The target is a bacterial toxin, or possibly one domain of it: MRFNWNNEKNEKLKKTRGISFEDIVIAAENGNILDILENKSKEYKNQVILAVKFKNYIYAVPTVITENEFFLKTIFPSRKLTAKYLN

The starting design is a 72-residue minibinder: QEEELSPADRRLLREIERAFERDPRAARRAARRAFGRPSESKLAILRRFADRLSPRALYSLARYLARQEARQ

Computed backbone of the complex, before any changes:
């Protein structure tokens, strides 16, 4: 059972956004992947977006799903999703 | 836009939706049942992540995977 990601992207996220893909794994273990949304962007065709609660905010995590893993592409905070899932 | 799902898959998705509204554990069981007929690869994904997703997220994943199979 695996989450996977690009290690260089993860280091950049830690440095620039203060959140990592490991934080997403921990959130999953705690039941904090609150929803999975279809990504309608042409740029990210065939990807989903994980709606992830972390530190009382919702992050959007574009993700590619394969047979064996969720491949996490990036992490960005979302005001829209926070309003929708945390009021 | 509605998906081109088989009648059996639509019925199974509705069962998952109803179970989700009543009981999160039932929703997980319903999702596992619902994909006994879809391709084994999509079913394997759902089974592998069943314990890592909230009930709402598991329902949404099941629906997404059913839509992807309908497009094949």
């Amino acid at each position: 059972m695996r989450f996977n990601w690009n290690n260089e992207k993860n280091e950049k996220l830690k440095k620039t956004r203060g959140i990592s893909f490991e934080d997403i794994v921990i959130a999953a273990e705690n039941g904090n992947i609150l929803d999975i949304l279809e990504n309608k962007s042409k740029e990210y065709k065939n990807q989903v977006i994980l709606a992830v609660k972390f530190k009382n905010y919702i992050y959007a995590v574009p993700t590619v799903i394969t047979e064996n893993e969720f491949f996490l592409k990036t992490i960005f905070p979302s005001r829209k999703l926070t309003a929708k899932y945390l009021n | 836009q509605e998906e081109e799902l088989s009648p059996a898959d639509r019925r199974l998705l509705r069962e998952i939706e109803r179970a989700f509204e009543r009981d999160p554990r039932a929703a997980r069981r319903a999702a596992r049942r619902a994909f006994g007929r879809p391709s084994e690869s999509k079913l394997a994904i759902l089974r592998r992540f069943a314990d890592r997703l909230s009930p709402r997220a598991l329902y949404s994943l099941a629906r997404y995977l059913a839509r992807q199979e309908a497009r094949q």

The site on the target combines hydrophobic strand residues (Phe3, Ile36, Val48, Ile65, Phe70) with acidic Asp35 and Glu38 and loop residues such as Ile33 and Glu67. The binder meets it with helices 3 and 4 and the loop between them. All structures and binding outcomes here are computed, not measured. Mutations always refer to the binder, and each trial builds on the best design so far, the incumbent.

## Trial 1

What would you expect R56S+R67K+Q68N to do to binding strength?

Result: Weaken it, the prediction says. In the incumbent, helix 4 residues Arg56 and Arg67 form salt bridges with target Asp35 and Glu38, while Gln68 grazes target Asn46. The variant has no reliable placement, but its shorter side chains plausibly compromise those bridges.

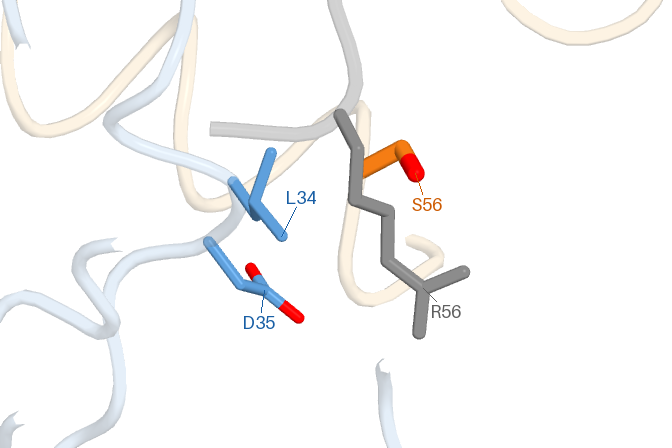
R56S overlaid on the earlier pose, with the old side chain gray, the new one orange, and target Leu34 and Asp35 blue. Each close-up shows one of several predicted models, with close polar atoms joined by dashes; the text follows the consensus of the predictions, so the two can differ.

## Trial 2

Should I16F+A31I bind worse than the incumbent?

Result: No, it is predicted to bind better and becomes the incumbent. These positions in helices 1 and 2 make no lasting target contact before or after, so contacts do not explain the gain. Larger hydrophobic residues may improve the binder's own packing.

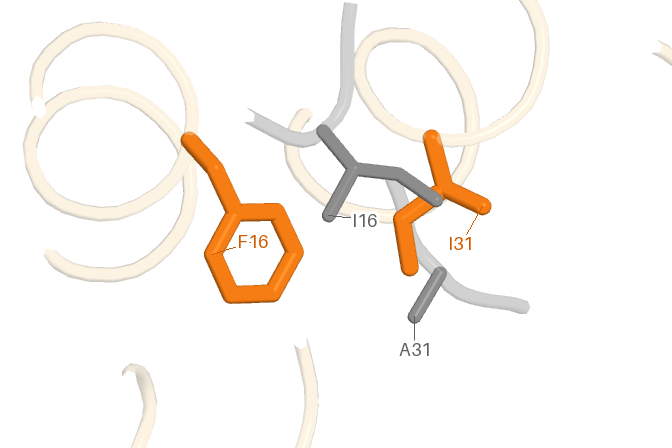
I16F+A31I, with no target residue close enough to draw.

## Trial 3

With E2Y+A57I+Q68N, does the binder hold the target any differently?

Result: Yes, its modelled hold is far weaker. Binder Ala57, in helix 4, rests against target Ile33 and Asp35, whereas binder Glu2 and Gln68 only brush the target. No dependable pose emerges, perhaps because isoleucine needs more room than alanine.

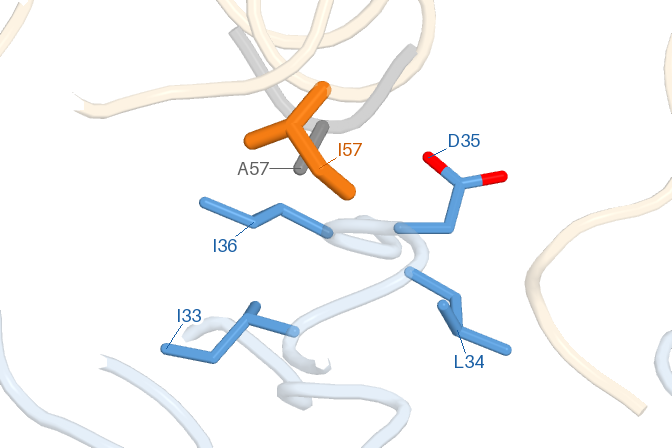
A57I overlaid on the earlier pose, beside target Ile33, Asp35 and Ile36.

## Trial 4

Is R48I+L61R an upgrade or a downgrade for binding?

Result: A large predicted downgrade. Arg48 in helix 3 hydrogen-bonds to the backbone of target Glu67, and Leu61 in helix 4 covers target Ile36. The new contacts are uncertain, but isoleucine's side chain cannot donate a hydrogen bond, and arginine brings charge to a hydrophobic patch.

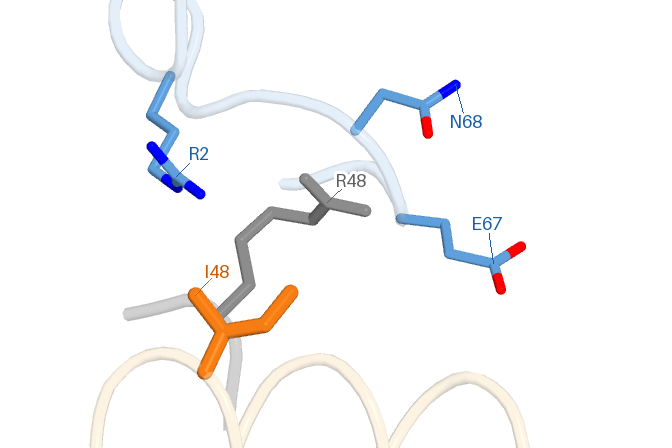
R48I overlaid on the earlier pose, near target Arg2, Glu67 and Asn68.

## Trial 5

Does R52F+L61T reduce affinity for the target?

Result: Yes, predicted affinity falls sharply, and no clear pose remains. Arg52 in helix 3 touches target Glu29 but sits near the like charge of target Arg2. Any relief from removing that charge may be outweighed by small, polar threonine covering target Ile36 poorly.

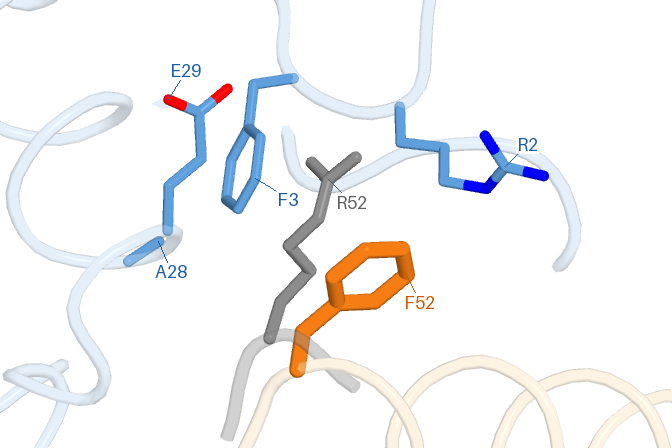
R52F overlaid on the earlier pose, near target Arg2, Phe3 and Glu29.

## Trial 6

Is I45A+S60V+Q68R a better, worse or equivalent binder?

Result: A far worse one, as computed, with no settled placement. Binder Ile45 lies against target Ile65, Thr66 and Glu67, and binder Ser60 hydrogen-bonds to target Asp35. Alanine offers less surface and valine lacks the hydroxyl, so either loss could matter, as could the new charge at peripheral position 68.

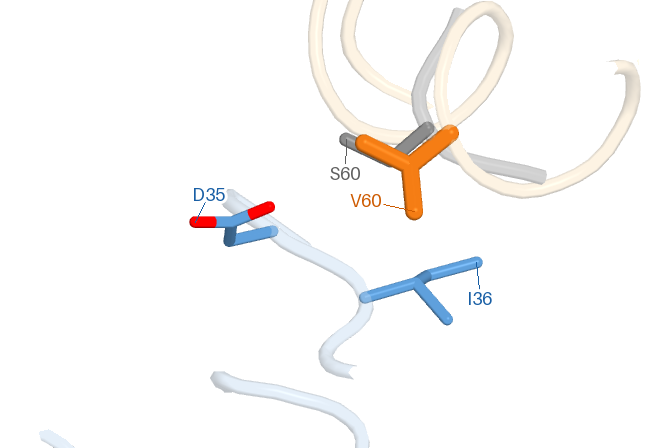
S60V beside target Asp35 and Ile36.

## Trial 7

What, if anything, should R56M+Q68T do to binding?

Result: It is expected to weaken it greatly. The variant cannot be placed reliably, but neutral methionine cannot replace binder Arg56's salt bridge to target Asp35. This echoes trial 1, although binder Gln68 also changes both times.

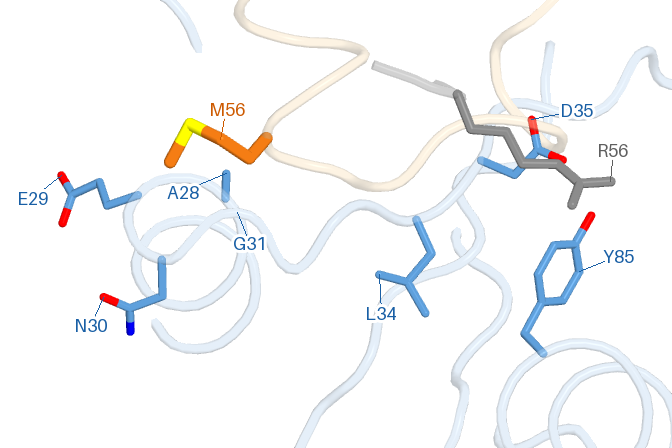
R56M overlaid on the earlier pose, with target residues including Glu29, Leu34 and Asp35.

## Trial 8

Would you expect S41G+L61F to bind worse than the incumbent?

Result: Yes, it is predicted to bind worse, and its pose is uncertain. Binder Ser41 only skims target Glu67, but glycine may loosen helix 3. Phenylalanine keeps position 61 hydrophobic, yet its ring may fit target Ile36 less well than leucine does.

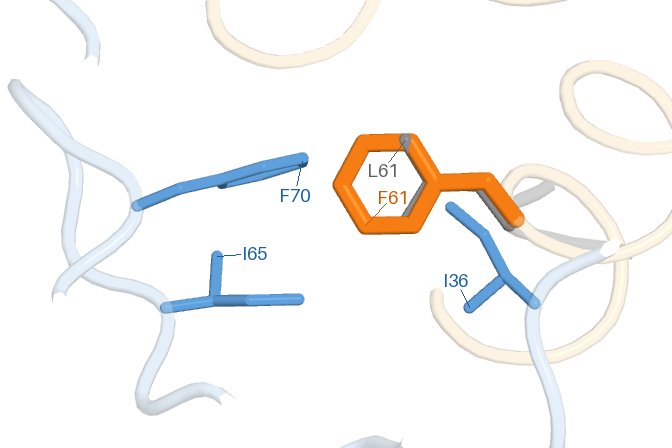
L61F beside target Ile36, Ile65 and Phe70.

## Trial 9

Does swapping in S41L+R48Y change the binder's grip?

Result: Yes, it loses much of its modelled grip and has no trustworthy pose. Both original helix 3 residues meet target Glu67. Tyrosine, like isoleucine earlier, may be unable to reproduce arginine's hydrogen bond to the backbone there.

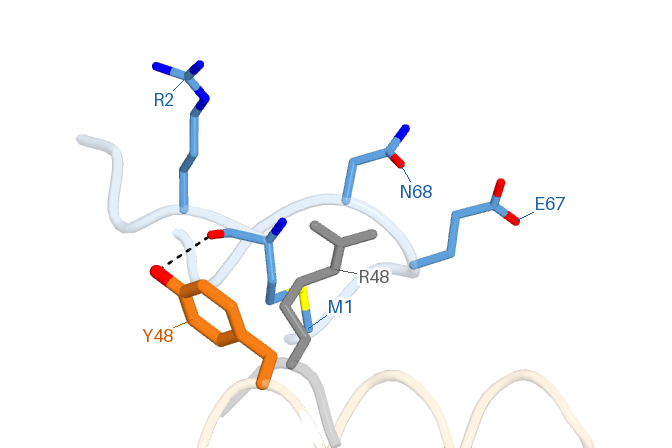
R48Y near target Met1, Arg2, Glu67 and Asn68.

## Trial 10

Is R52W+A57R+L61W a step up or down for binding?

Result: A long step down in the prediction. All three side chains grow, where the originals already touch the target at Glu29, Ile33, Asp35 and Ile36. Crowding is a reasonable inference, though there is no firm pose to confirm it.

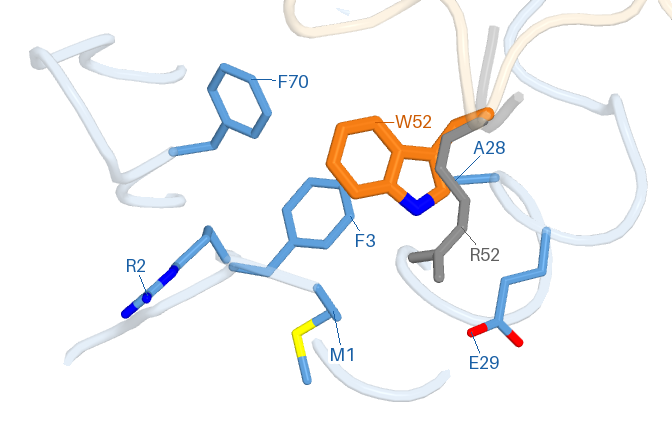
R52W with target residues including Arg2, Phe3 and Glu29.

## Trial 11

Does A44L+A57V lower affinity?

Result: Yes, computed affinity drops steeply, leaving the placement unresolved. Binder Ala44 has no stable target contact, so suspicion falls on position 57, where even valine may be too bulky against target Ile33 and Asp35. An effect of leucine on helix 3 remains possible.

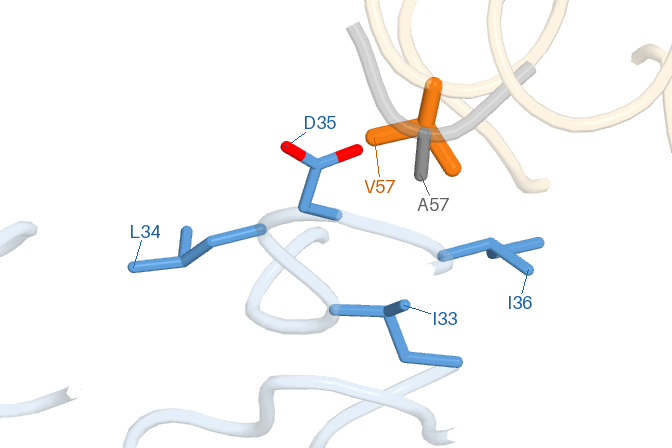
A57V beside target Ile33, Leu34, Asp35 and Ile36.

## Trial 12

How does P38M+A50R+R52Q compare: better, worse or equivalent?

Result: It is a better predicted binder, and all three mutations carry forward. Binder Gln52 lies against target Phe3, whereas arginine touched target Glu29 and sat near target Arg2. Removing the repulsion between arginines may help, but binder Met38 and Arg50, which lack steady target contacts, could contribute indirectly.

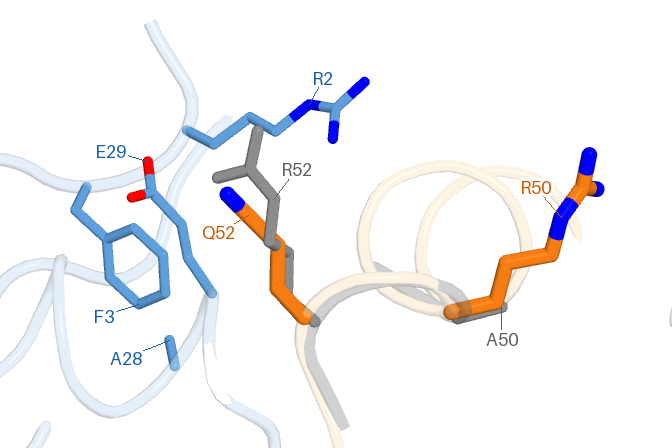
R52Q+A50R, shown with target Arg2, Phe3, Ala28 and Glu29.

## Trial 13

What do you expect D51E+L61I to do to binding strength?

Result: Predicted binding is much weaker, with no convincing pose. Both mutations are conservative, and binder Asp51 hardly reaches target Ala28. Isoleucine branches closer to the backbone than leucine, so side-chain shape may matter against target Ile36.

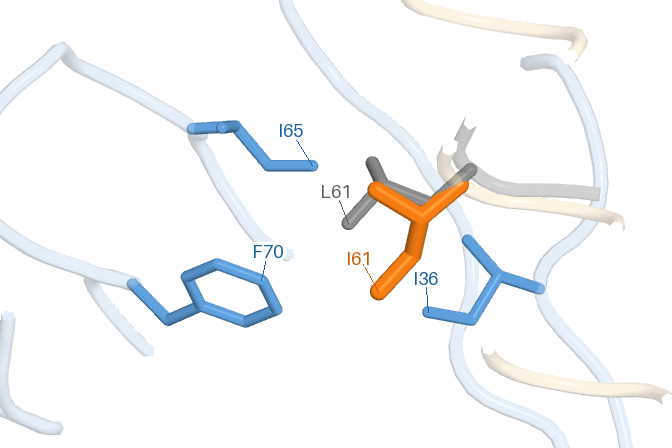
L61I beside target Ile36, Ile65 and Phe70.

## Trial 14

Should F49Y+Q52Y+A57R bind less well than the incumbent?

Result: Yes, far less well in the prediction. Phe49 in helix 3 contacts target Arg2, Phe3, Glu69 and Phe70, and binder Gln52 also meets target Phe3. The new contacts are unclear. The tyrosines may fit poorly, but arginine crowding position 57 could suffice.

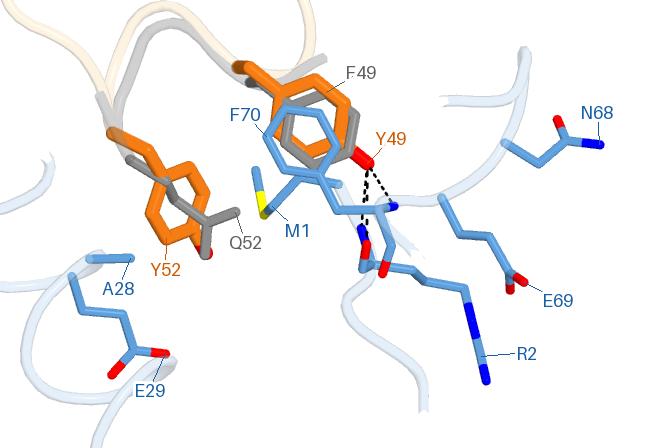
F49Y+Q52Y with target residues including Met1, Arg2, Glu69 and Phe70.

## Trial 15

Does E2K+A57S alter the binder's hold?

Result: Yes, the computed hold is far weaker and the pose indeterminate. In this incumbent, binder loop residue Glu2 forms a salt bridge with target Lys84, which lysine would repel. Serine also adds a hydroxyl to the close contact with target Ile33. Either could be responsible.

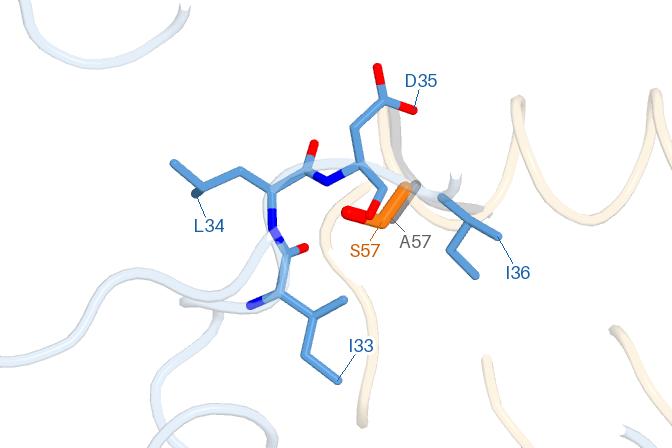
A57S overlaid on the earlier pose, beside target Ile33, Asp35 and Ile36.

## Trial 16

Is K42V+F49T+R71T an upgrade or a downgrade?

Result: A predicted upgrade, and the new incumbent. Binder Thr49 keeps contact with target Phe70 and trades target Arg2, Phe3 and Glu69 for Met1. Target Met1 also gains packing from binder Ile45 and a backbone-to-backbone hydrogen bond with binder Arg48, while binder Ser41 hydrogen-bonds to target Glu67.

In exchange, binder Arg48 leaves target Arg2, binder Gln52 leaves target Phe3, and R71T removes a salt bridge to target Glu38. Position 42 stays off the interface. The smaller threonine may let helix 3 settle against the target's N-terminus, but its effect is not isolated.

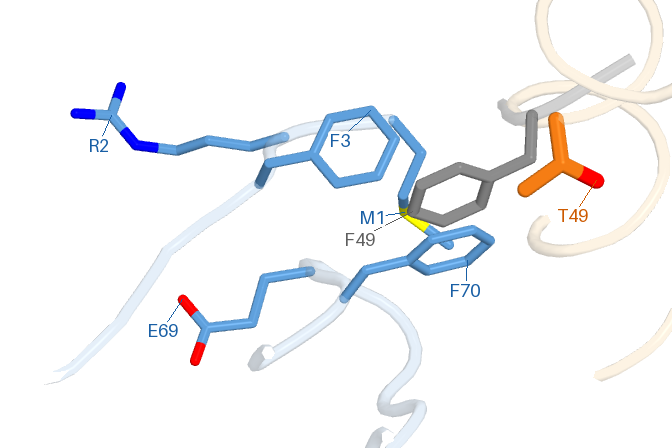
F49T near target Met1, Arg2, Phe3, Glu69 and Phe70.

## Trial 17

Does D23L+A34F reduce affinity?

Result: No, it raises predicted affinity, and both mutations are kept. Neither loop position 23 nor helix 2 position 34 steadily touches the target before or after. Elsewhere, binder Leu53 gains contact with target Phe70, and binder Ser41 loses its hydrogen bond to target Glu67. The benefit may come indirectly through the binder's fold.

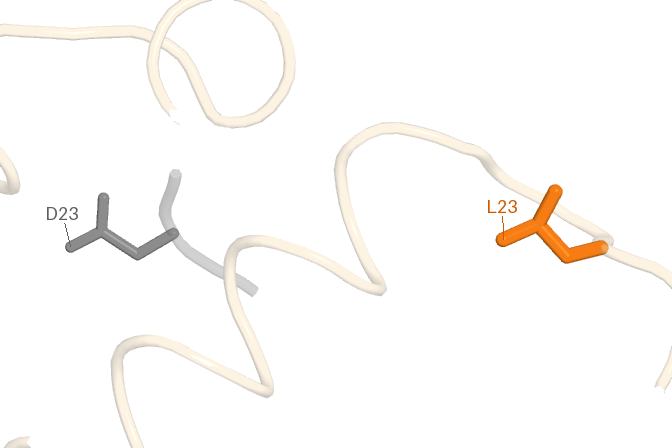
D23L with the old binder overlaid on the new pose and no target residue close enough to draw.

## What the target wants

The overall best design carries I16F+D23L+A31I+A34F+P38M+K42V+F49T+A50R+R52Q+R71T. Its interface is confidently modelled, and it is predicted to bind far better than the start.

Its sequence is: QEEELSPADRRLLREFERAFERLPRAARRAIRRFFGRMSESVLAILRRTRDQLSPRALYSLARYLARQEATQ

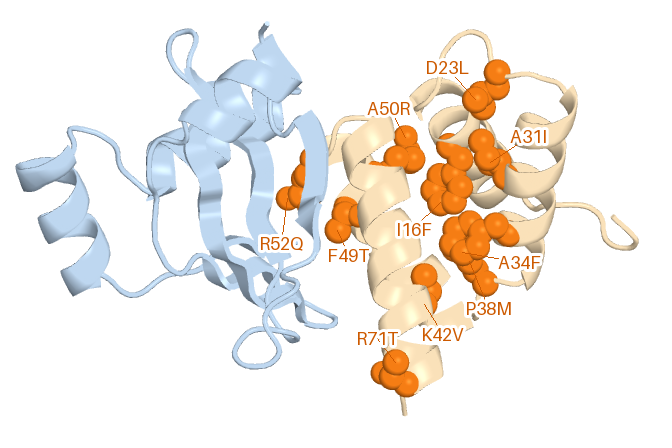
The final complex, with the target pale blue, the binder pale orange and side chains that differ from the start as orange spheres.

The predictions favor a close hydrophobic fit over target Ile33 and Ile36, supplied by binder Leu53, Ala57 and Leu61. Keep position 57 as small as alanine and keep leucine at 61, since every variant that replaces either fares worse. Because mutations always come in groups, these single-position lessons are inferences.

Around that core, the modelled interface uses polar partners. Binder Ser54 hydrogen-bonds to the backbone of target Ile33 and Leu34. Target Asp35 takes a positive charge from binder Arg56 and a hydrogen bond from binder Ser60. Target Glu38 pairs with binder Arg67, and the ring of binder Tyr64 lies against target Glu38 and Val48.

In helix 3, the predictions favor hydrophobic Ile45 and long, polar Arg48, with small Thr49 and neutral Gln52, together facing target Met1, Phe3, Glu67 and Phe70. They also favor larger hydrophobic residues at binder positions 16, 31 and 34, away from the interface. They disfavor crowding the core, putting charge against target Ile36, and taking away the partners of target Asp35.